The binder covers a patch on the large ribosomal subunit protein eL22 from Microsporidia: one face of a helix, the loop leading into it and a few neighbouring loop and strand residues. eL22 is a component of the ribosome's large subunit.

Target sequence: MTAASEKTTRRFTIDCTKPASDSLISPSDLGAFLQQKIKCYTGKKEKLLHINANGNIVEVDVTGGFIGKQGLKWQIGRFLHMKKLRAFIKIFAQGLDGFELRYINVEEGKEE

Starting binder, a 63-residue minibinder: NSEEDKKILRKLRKRIRKTYKKVAKLQDKAFEAGASDEVLELIAKTLMILDRAYDKVEDLLEQ

Structure prediction before any mutation:
């Protein structure tokens, strides 16, 4: 099994349920942003990056490892900044390859 | 010992993420300035190295 590792598909999920239920973000808009902003410099993005907004969950499939979890987190943060939501919404890890967008809890932010 | 290793790993994690942010900002600026695909690809490879290092440090901290 020596030839397959570079062609592995890594699946990320972004759970937008809370801010989407309040109409602060659109999961499809986030997906479109990610499709635009994530670059694959091999010229094969349409084959290596597949993004689907499945209800309030944005599913991001990356083949060939050209972007990882921190890179995806960076782009989600840019989306929130563009929407002027960075002060209100935090990106939490949800499992190994998942994210959840939650509101910043003021009491947790003051936690001693 | 295990506690000293975890202290070092937390410092390393913080430094990796700080460096990642700086290189990601550089990538944004290089793109806006019209840098060649070759340069942008080199920066993207650098970001992937940092991303993998971050993942590894997190794995070690979870043990």
């Amino acid at each position: 099994m020596t030839a397959a590792s570079e062609k592995t598909t890594r699946r990320f999920t972004i759970d937008c349920t809370k801010p989407a239920s309040d109409s602060l973000i659109s999961p499809s808009d986030l997906g479109a942003f990610l499709q635009q902003k994530i670059k694959c410099y091999t010229g094969k993005k349409e084959k290596l990056l597949h993004i689907n907004a499945n209800g309030n969950i944005v599913e991001v499939d990356v083949t060939g490892g050209f972007i990882g979890k921190q890179g995806l987190k960076w782009q989600i943060g840019r989306f929130l900044h563009m929407k002027k939501l960075r002060a209100f919404i935090k990106i939490f890890a949800q499992g190994l390859d998942g994210f959840e967008l939650r509101y910043i809890n003021v009491e947790e932010g003051k936690e001693e | 010992n295990s506690e000293e290793d975890k202290k070092i790993l937390r410092k390393l994690r913080k430094r990796i993420r700080k460096t990642y942010k700086k290189v990601a900002k550089l990538q944004d600026k290089a793109f806006e300035a019209g840098a060649s695909d070759e340069v942008l690809e080199l920066i993207a490879k650098t970001l992937m190295i940092l991303d993998r290092a971050y993942d590894k440090v997190e794995d070690l901290l979870e043990q």

Every structure and outcome here comes from computation; no effect has been checked at the bench.

The target offers three kinds of surface. Its helix presents Gln70, Gly71, Trp74 and Arg78. The loop before it carries Phe66, Ile67 and Gly68, and another loop holds Lys39 and Tyr41. The binder answers with two helices. On the first, Tyr20 covers the target's Gln70 and Gly71, while Lys21, Ala24 and Lys25 line its Trp74. On the second, Met48 sits on the Phe66 loop, and Asp51 hydrogen-bonds to the backbone where the target's helix begins. Each trial below changes the template, the best design so far.

Problem, trial 1: Tyr20 to Phe and Lys21 to Ile. Tyr20 packs against the target's Gln70 and Gly71 and hydrogen-bonds to the backbone of Gly71; Lys21 lies on Trp74. Can both positions be purely greasy?

Solution: Predicted affinity decreases sharply, and the template stays. The model finds no reliable placement, so no new contacts can be read. Perhaps Ile21, shorter and uncharged, covers Trp74 less well than lysine.

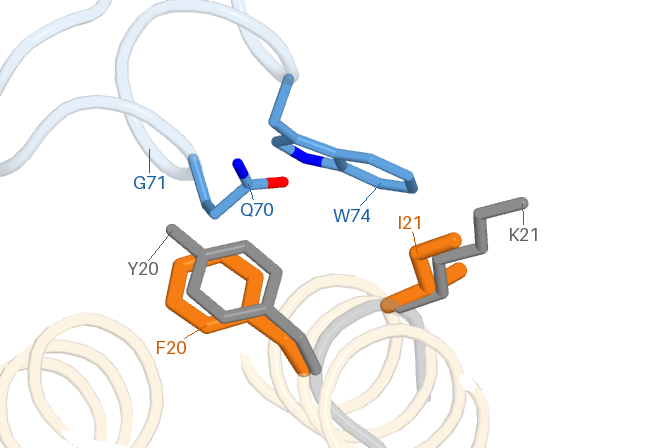
Tyr20 to Phe and Lys21 to Ile, laid onto the earlier pose near the target's Gln70, Gly71 and Trp74 (old side chains gray, new ones orange, target blue). Throughout, dashed lines are the polar contacts of just the one model drawn; a bond that most other predictions lack is treated as absent in the text.

Problem, trial 2: Asp37 to Leu, Leu40 to Glu and Asp51 to Tyr. Asp37 has no steady contact, Leu40 packs on the target's Tyr41, and Asp51 hydrogen-bonds to the backbone of Lys69, Gln70 and Gly71. What if the second helix swaps charge and grease this way?

Solution: A steep drop in predicted affinity leaves the template unchanged, with the binding pose uncertain. Tyr51 has no negative charge and is much bulkier, which may cost the binder its hold on that backbone.

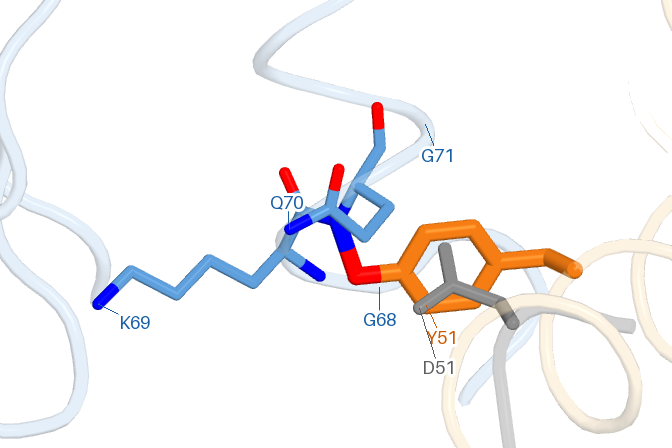
Asp51 to Tyr beside the target's Gly68, Lys69, Gln70 and Gly71.

Problem, trial 3: Arg17 to Asn, Lys21 to Tyr and Lys25 to Trp. Arg17 hydrogen-bonds to the target's Gln70 but sits near the like-charged Lys73; both lysines rest on Trp74. Would aromatic rings serve Trp74 better?

Solution: Predicted affinity again decreases greatly, and the template is kept. The variant has no dependable pose. One possibility is that two large rings crowd a site that slim lysine chains fit.

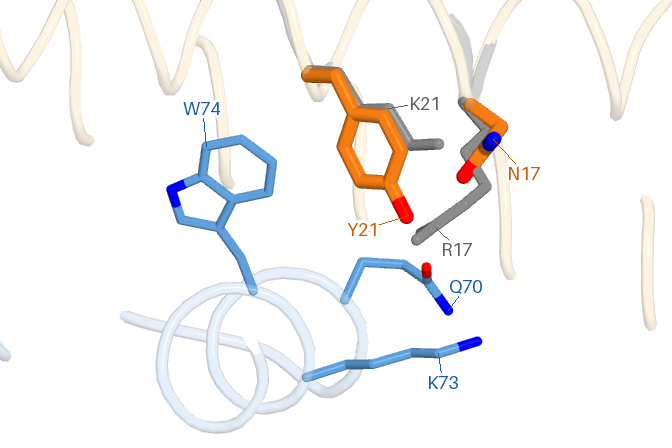
Arg17 to Asn and Lys21 to Tyr, laid onto the earlier pose near the target's Gln70, Lys73 and Trp74.

Problem, trial 4: Tyr20 to Leu, Leu40 to Met and Asp55 to Glu. Tyr20 covers the target's Gln70 and Gly71, Leu40 touches Tyr41, and Asp55 forms a salt bridge with Arg10. Are these near-equivalents good enough?

Solution: They are not, by the model's reckoning: predicted affinity falls far, and the template stands. With the pose unclear, the three replacements cannot be separated, though Leu20 does lack the flat ring that tyrosine lays over Gln70 and Gly71.

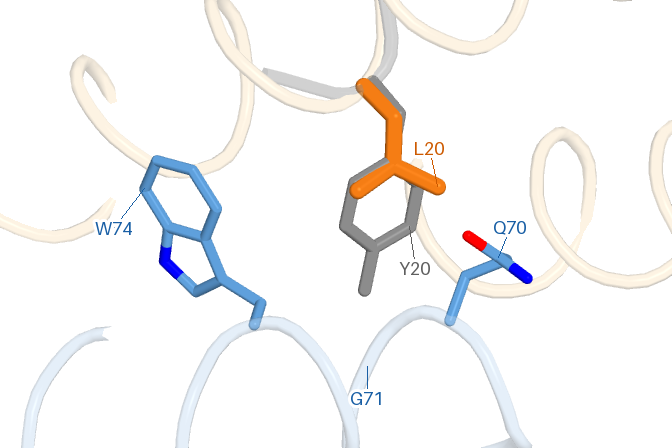
Tyr20 to Leu, laid onto the earlier pose near the target's Gln70, Gly71 and Trp74.

Problem, trial 5: Lys21 to Glu, Asp28 to Leu and Glu41 to Phe. Lys21 lies on the target's Trp74, Asp28 pairs with Arg78, and Glu41 packs on Tyr41. Can the charges here be reversed or removed?

Solution: Predicted affinity decreases severely, without a trustworthy pose, so the template remains. Leu28 cannot form a salt bridge with Arg78, a likely part of the loss.

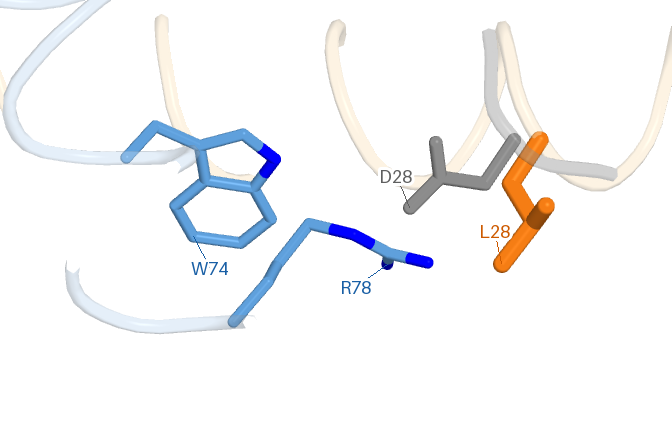
Asp28 to Leu, laid onto the earlier pose near the target's Trp74 and Arg78.

Problem, trial 6: Tyr20 to Phe, Asp28 to Glu and Glu41 to Ser. The old residues are those of trials 1 and 5, with Tyr20 on the target's Gln70 and Gly71, Asp28 paired with Arg78, and Glu41 on Tyr41. Does a gentler set behave differently?

Solution: Predicted affinity increases, and this variant becomes the template. Phe20 still covers Gln70 and Gly71 without the hydrogen bond. Glu28 keeps the salt bridge to Arg78 and adds a hydrogen bond to Trp74, plausibly because its chain is longer. Ser41 makes no steady contact, while the unchanged Phe31 now packs on Cys40 and Tyr41.

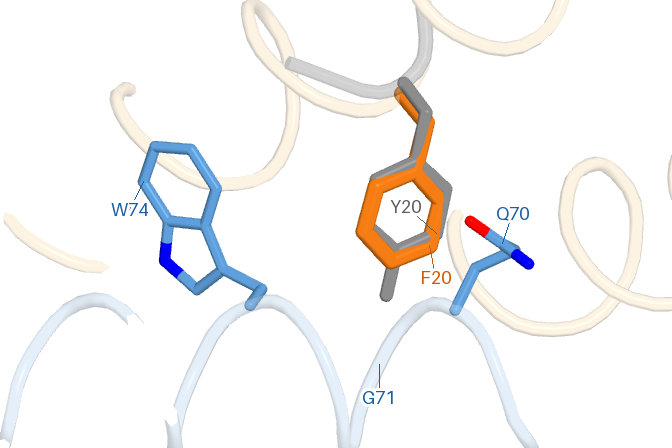
Tyr20 to Phe beside the target's Gln70, Gly71 and Trp74.

Problem, trial 7: Arg17 to Trp, Phe31 to Trp and Tyr54 to Arg. Arg17 hydrogen-bonds to the target's Gln70, Phe31 packs on Cys40 and Tyr41, and Tyr54 packs on Gln70. Is there room for larger side chains at the edges?

Solution: Predicted affinity drops heavily and the template holds. The model is unsure of the pose; added bulk at positions 17 and 31 may be hard to fit.

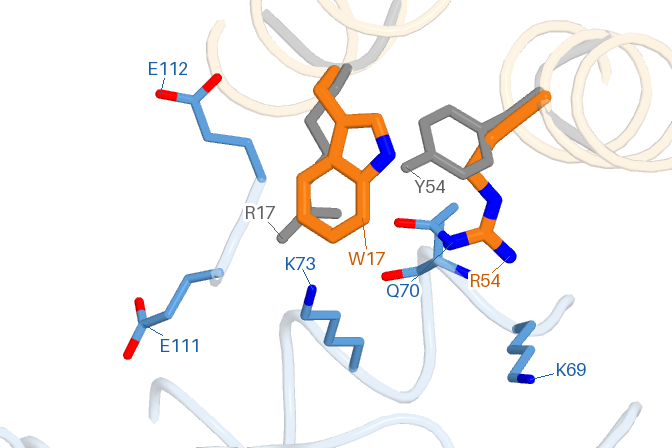
Arg17 to Trp and Tyr54 to Arg, laid onto the earlier pose near the target's Lys69, Gln70, Lys73, Glu111 and Glu112.

Problem, trial 8: Ala24 to His and Phe31 to Met. Ala24 sits against the target's Trp74, and Phe31 against Cys40 and Tyr41. Could a ring at 24 improve on a methyl group?

Solution: Predicted affinity decreases markedly, with no settled pose, and the template is retained. Histidine is far larger than alanine, so the close approach to Trp74 may be blocked.

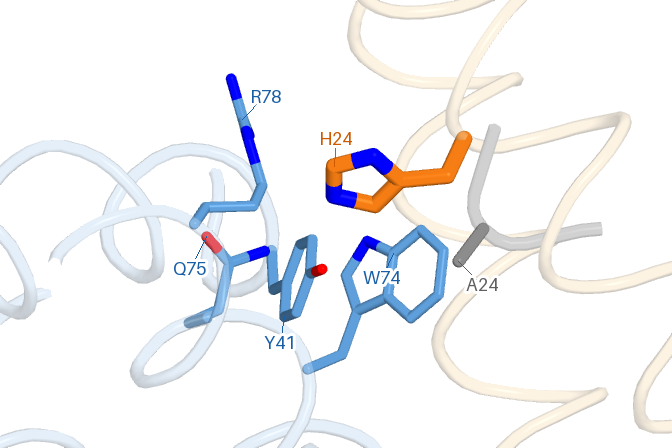
Ala24 to His near the target's Tyr41, Trp74, Gln75 and Arg78.

Problem, trial 9: Lys25 to Val and Ala44 to Asn. Lys25 packs on the target's Trp74, while Ala44 only grazes Tyr41 and Thr42. Does either small change matter?

Solution: Together they do, as predicted affinity falls a long way and the template persists. The contacts are unresolved, but valine is too short to cover Trp74 as lysine does, a possible factor.

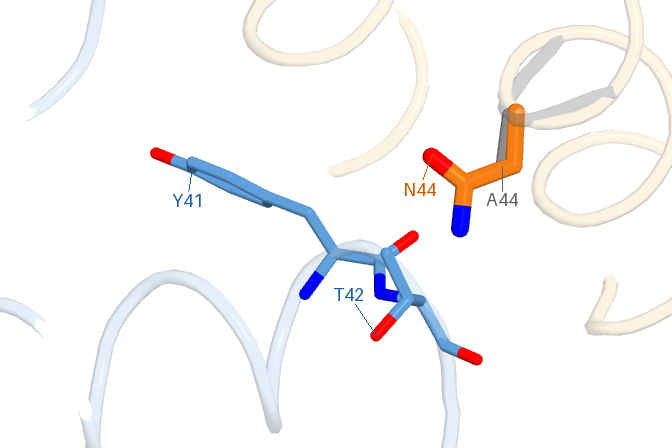
Ala44 to Asn, laid onto the earlier pose near the target's Tyr41 and Thr42.

Problem, trial 10: Tyr54 to His, Asp59 to Ser and Glu62 to Tyr. Tyr54 packs on the target's Gln70; the other two have no steady contact. Can the end of the second helix do more?

Solution: Predicted affinity increases, giving a new template. His54 still packs on Gln70 and now hydrogen-bonds to it, and Tyr62 brushes Leu96. Arg17 loses its hydrogen bond to Gln70 but also its closeness to Lys73. A polar ring seems to suit Gln70, though the three replacements are not separated.

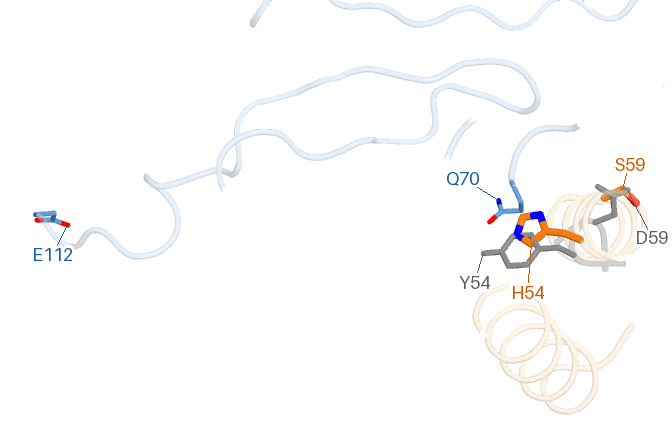
Tyr54 to His and Asp59 to Ser, with the target's Gln70 and Glu112.

Problem, trial 11: Arg17 to Glu, Glu28 to Asn and Phe31 to Leu. Arg17 now only skims the target's Gln70, Glu28 binds Trp74 and Arg78, and Phe31 packs on Cys40 and Tyr41. Is the charge at 28 needed?

Solution: Predicted affinity decreases, and the template is unchanged. Asn28 scarcely reaches Trp74 and Arg78, Leu31 has no steady contact, and Glu17 still just skims Gln70. Phe20 gains contact with Trp74. Neutral asparagine cannot replace the salt bridge, which probably contributes.

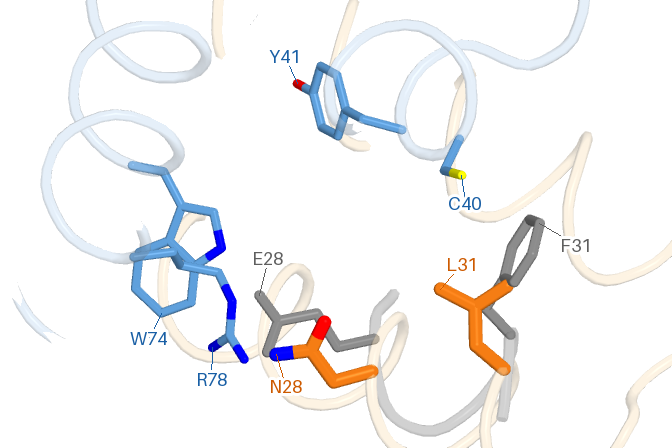
Glu28 to Asn and Phe31 to Leu near the target's Cys40, Tyr41, Trp74 and Arg78.

Problem, trial 12: Phe31 to Asp and Met48 to Leu. Phe31 packs on the target's Cys40 and Tyr41; Met48 packs on Phe66. What if one greasy contact becomes a charge and the other is merely reshaped?

Solution: Predicted affinity increases, and the pair enters the template. Asp31 forms a salt bridge with Lys39, a natural match of opposite charges. Leu48 touches both Phe66 and Ile67, and the unchanged Leu40 and Ala44 settle on Tyr41.

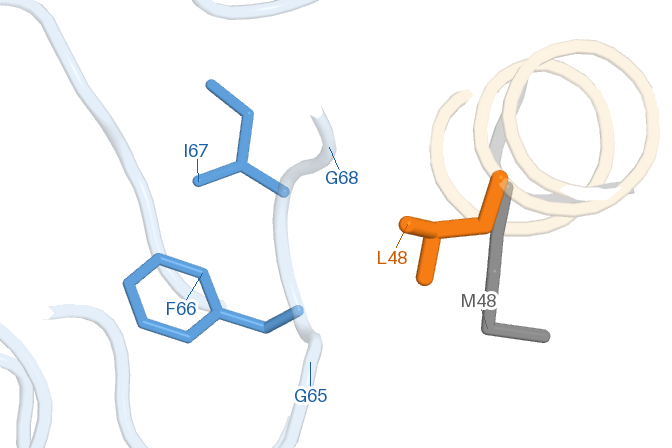
Met48 to Leu beside the target's Gly65, Phe66, Ile67 and Gly68.

Problem, trial 13: Asp37 to Leu, Leu48 to Arg and Glu58 to Arg. Asp37 is free of steady contact, Leu48 packs on the target's Phe66 and Ile67, and Glu58 lightly touches Leu96. Do more and longer contacts help?

Solution: Predicted affinity decreases strongly despite new contacts, so the template stays. Leu37 packs on Tyr41, and Arg58 packs on Leu96 and hydrogen-bonds to the backbone of Gly95 and Leu96, but lies near like-charged Lys69. Arg48 keeps Phe66 and loses Ile67; a charge probably suits that greasy loop poorly.

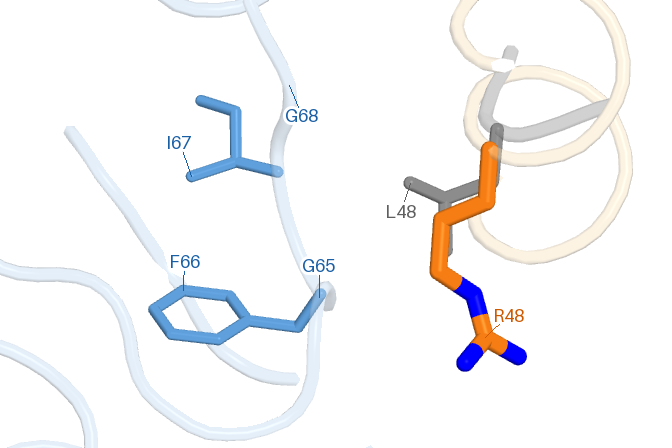
Leu48 to Arg beside the target's Gly65, Phe66, Ile67 and Gly68.

Problem, trial 14: Glu28 to Arg, Ser41 to Leu and Leu48 to Phe. Glu28 pairs with the target's Arg78 and contacts Trp74, Ser41 grazes Tyr41, and Leu48 packs on Phe66 and Ile67. Can 28 be positive and 48 aromatic?

Solution: Predicted affinity plunges; the template survives. Arg28 now faces Arg78, and this repulsion is a likely cost. Phe48 packs on Gly65 instead of Phe66 and Ile67, while Leu41 packs on Thr42.

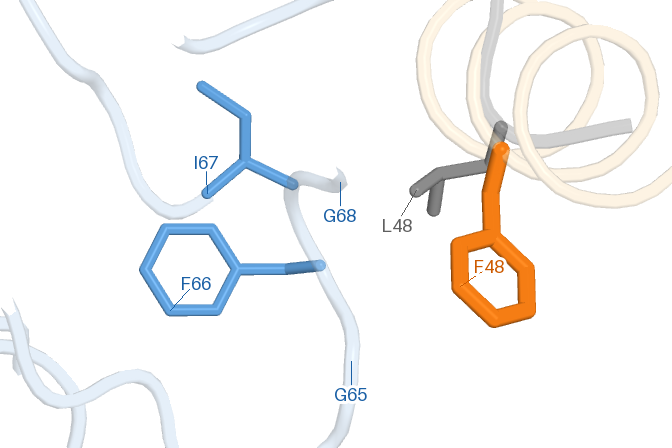
Leu48 to Phe beside the target's Gly65, Phe66, Ile67 and Gly68.

Problem, trial 15: Phe20 to Tyr and Leu48 to Asn. Phe20 covers the target's Gln70 and Gly71, and Leu48 packs on Phe66 and Ile67. Are extra hydrogen bonds worth having?

Solution: Predicted affinity decreases, and the template is not replaced. Tyr20 regains its hydrogen bond to the backbone of Gly71, and Asn48 forms its own to the backbone of Gly65 and Phe66. These may not repay the greasy packing lost with Leu48.

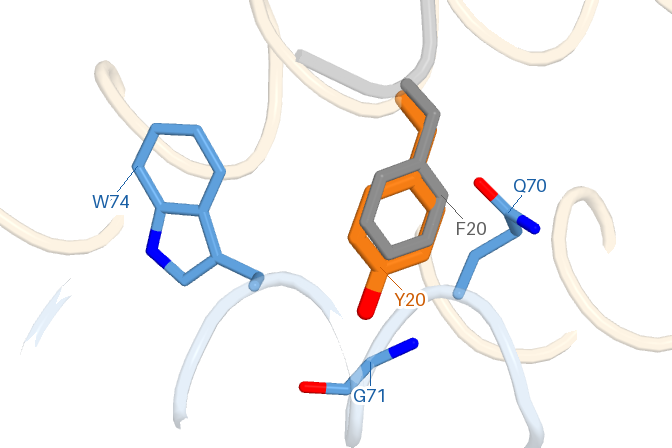
Phe20 to Tyr beside the target's Gln70, Gly71 and Trp74.

Problem, trial 16: Ala24 to Pro and Glu28 to Lys. Ala24 packs on the target's Trp74; Glu28 contacts Trp74 and pairs with Arg78. Will the first helix tolerate both?

Solution: Predicted affinity decreases, so the template carries on. Pro24 still touches Trp74, but Lys21 and Lys25 lose it, and Lys28 meets the like-charged Arg78. Proline disfavors the middle of a helix, which might explain the lost neighbours.

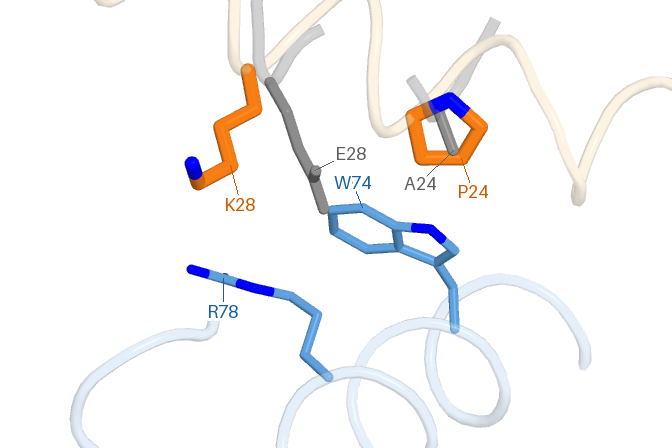
Glu28 to Lys and Ala24 to Pro near the target's Trp74 and Arg78.

Problem, trial 17: Lys21 to Trp, Ala24 to Tyr and Asp51 to Gln. Lys21 packs on the target's Trp74 and pairs with Glu112, Ala24 packs on Trp74, and Asp51 hydrogen-bonds to the backbone from Gly68 to Gly71. Can rings and a neutral amide take over?

Solution: Predicted affinity decreases drastically, the pose is unreliable, and the template is untouched. Trp21 cannot pair with Glu112, one plausible loss among several.

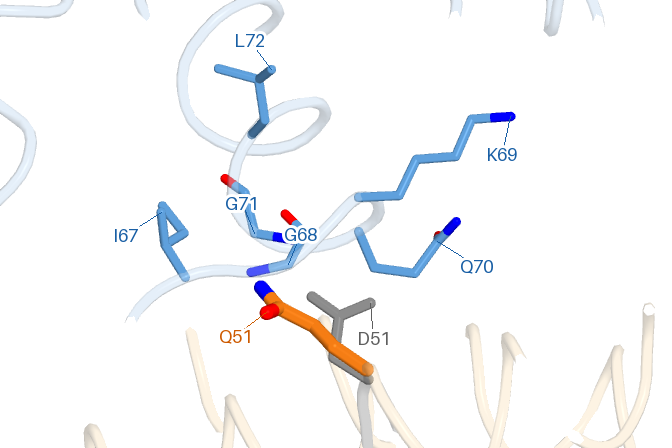
Asp51 to Gln, laid onto the earlier pose near the target's Ile67, Gly68, Lys69, Gln70, Gly71 and Leu72.

Problem, trial 18: Ala24 to Glu, Glu28 to Gln and Ser41 to Asn. Ala24 sits on the target's Trp74, Glu28 contacts Trp74 and Arg78, and Ser41 grazes Tyr41. Can the negative charge move from 28 to 24?

Solution: Predicted affinity decreases steeply, again without a clear pose, and the template stays. Gln28 is as long as glutamate but uncharged, so losing the salt bridge to Arg78 may matter.

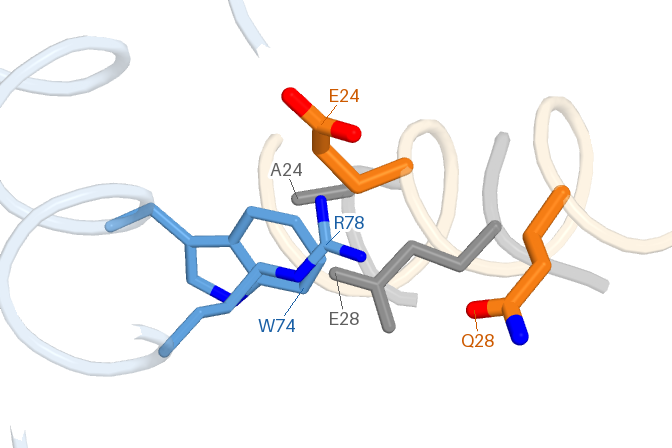
Glu28 to Gln and Ala24 to Glu near the target's Trp74 and Arg78.

The best design is therefore the template from trial 12, with a large predicted gain in affinity over the start.

Final binder: NSEEDKKILRKLRKRIRKTFKKVAKLQEKADEAGASDEVLSLIAKTLLILDRAHDKVESLLYQ

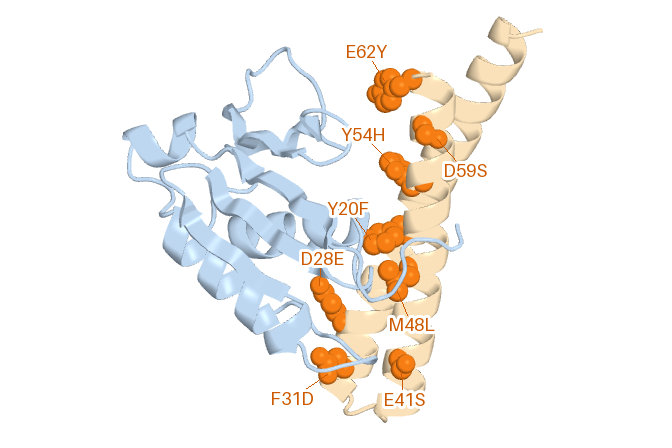
The whole final complex, with the target pale blue, the binder pale orange and the side chains that differ from the start as orange spheres.

What does this target want from a binder? The predictions favor a flat aromatic at 20 over the target's Gln70 and Gly71; both Phe and Tyr can sit there. Around Trp74 they favor lysines at 21 and 25 and a small alanine at 24; every larger or differently charged choice tried there came in a losing set. Position 28 should be acidic, to pair with Arg78, and glutamate appears in the best design; neutral and positive replacements all fell within losing sets. Asp31 suits Lys39, and Asp55 suits Arg10.

On the second helix, Leu40 and Ala44 fit Tyr41, and a compact greasy residue, Leu or Met, fits the Phe66 loop at 48. Asp51 holds the backbone at the start of the target's helix, and His54 suits Gln70. Best avoided are positive charge facing Arg78, bulk against Trp74, and polar or charged groups at 48. Because replacements were always made in groups, these remain leanings rather than proofs for any single position.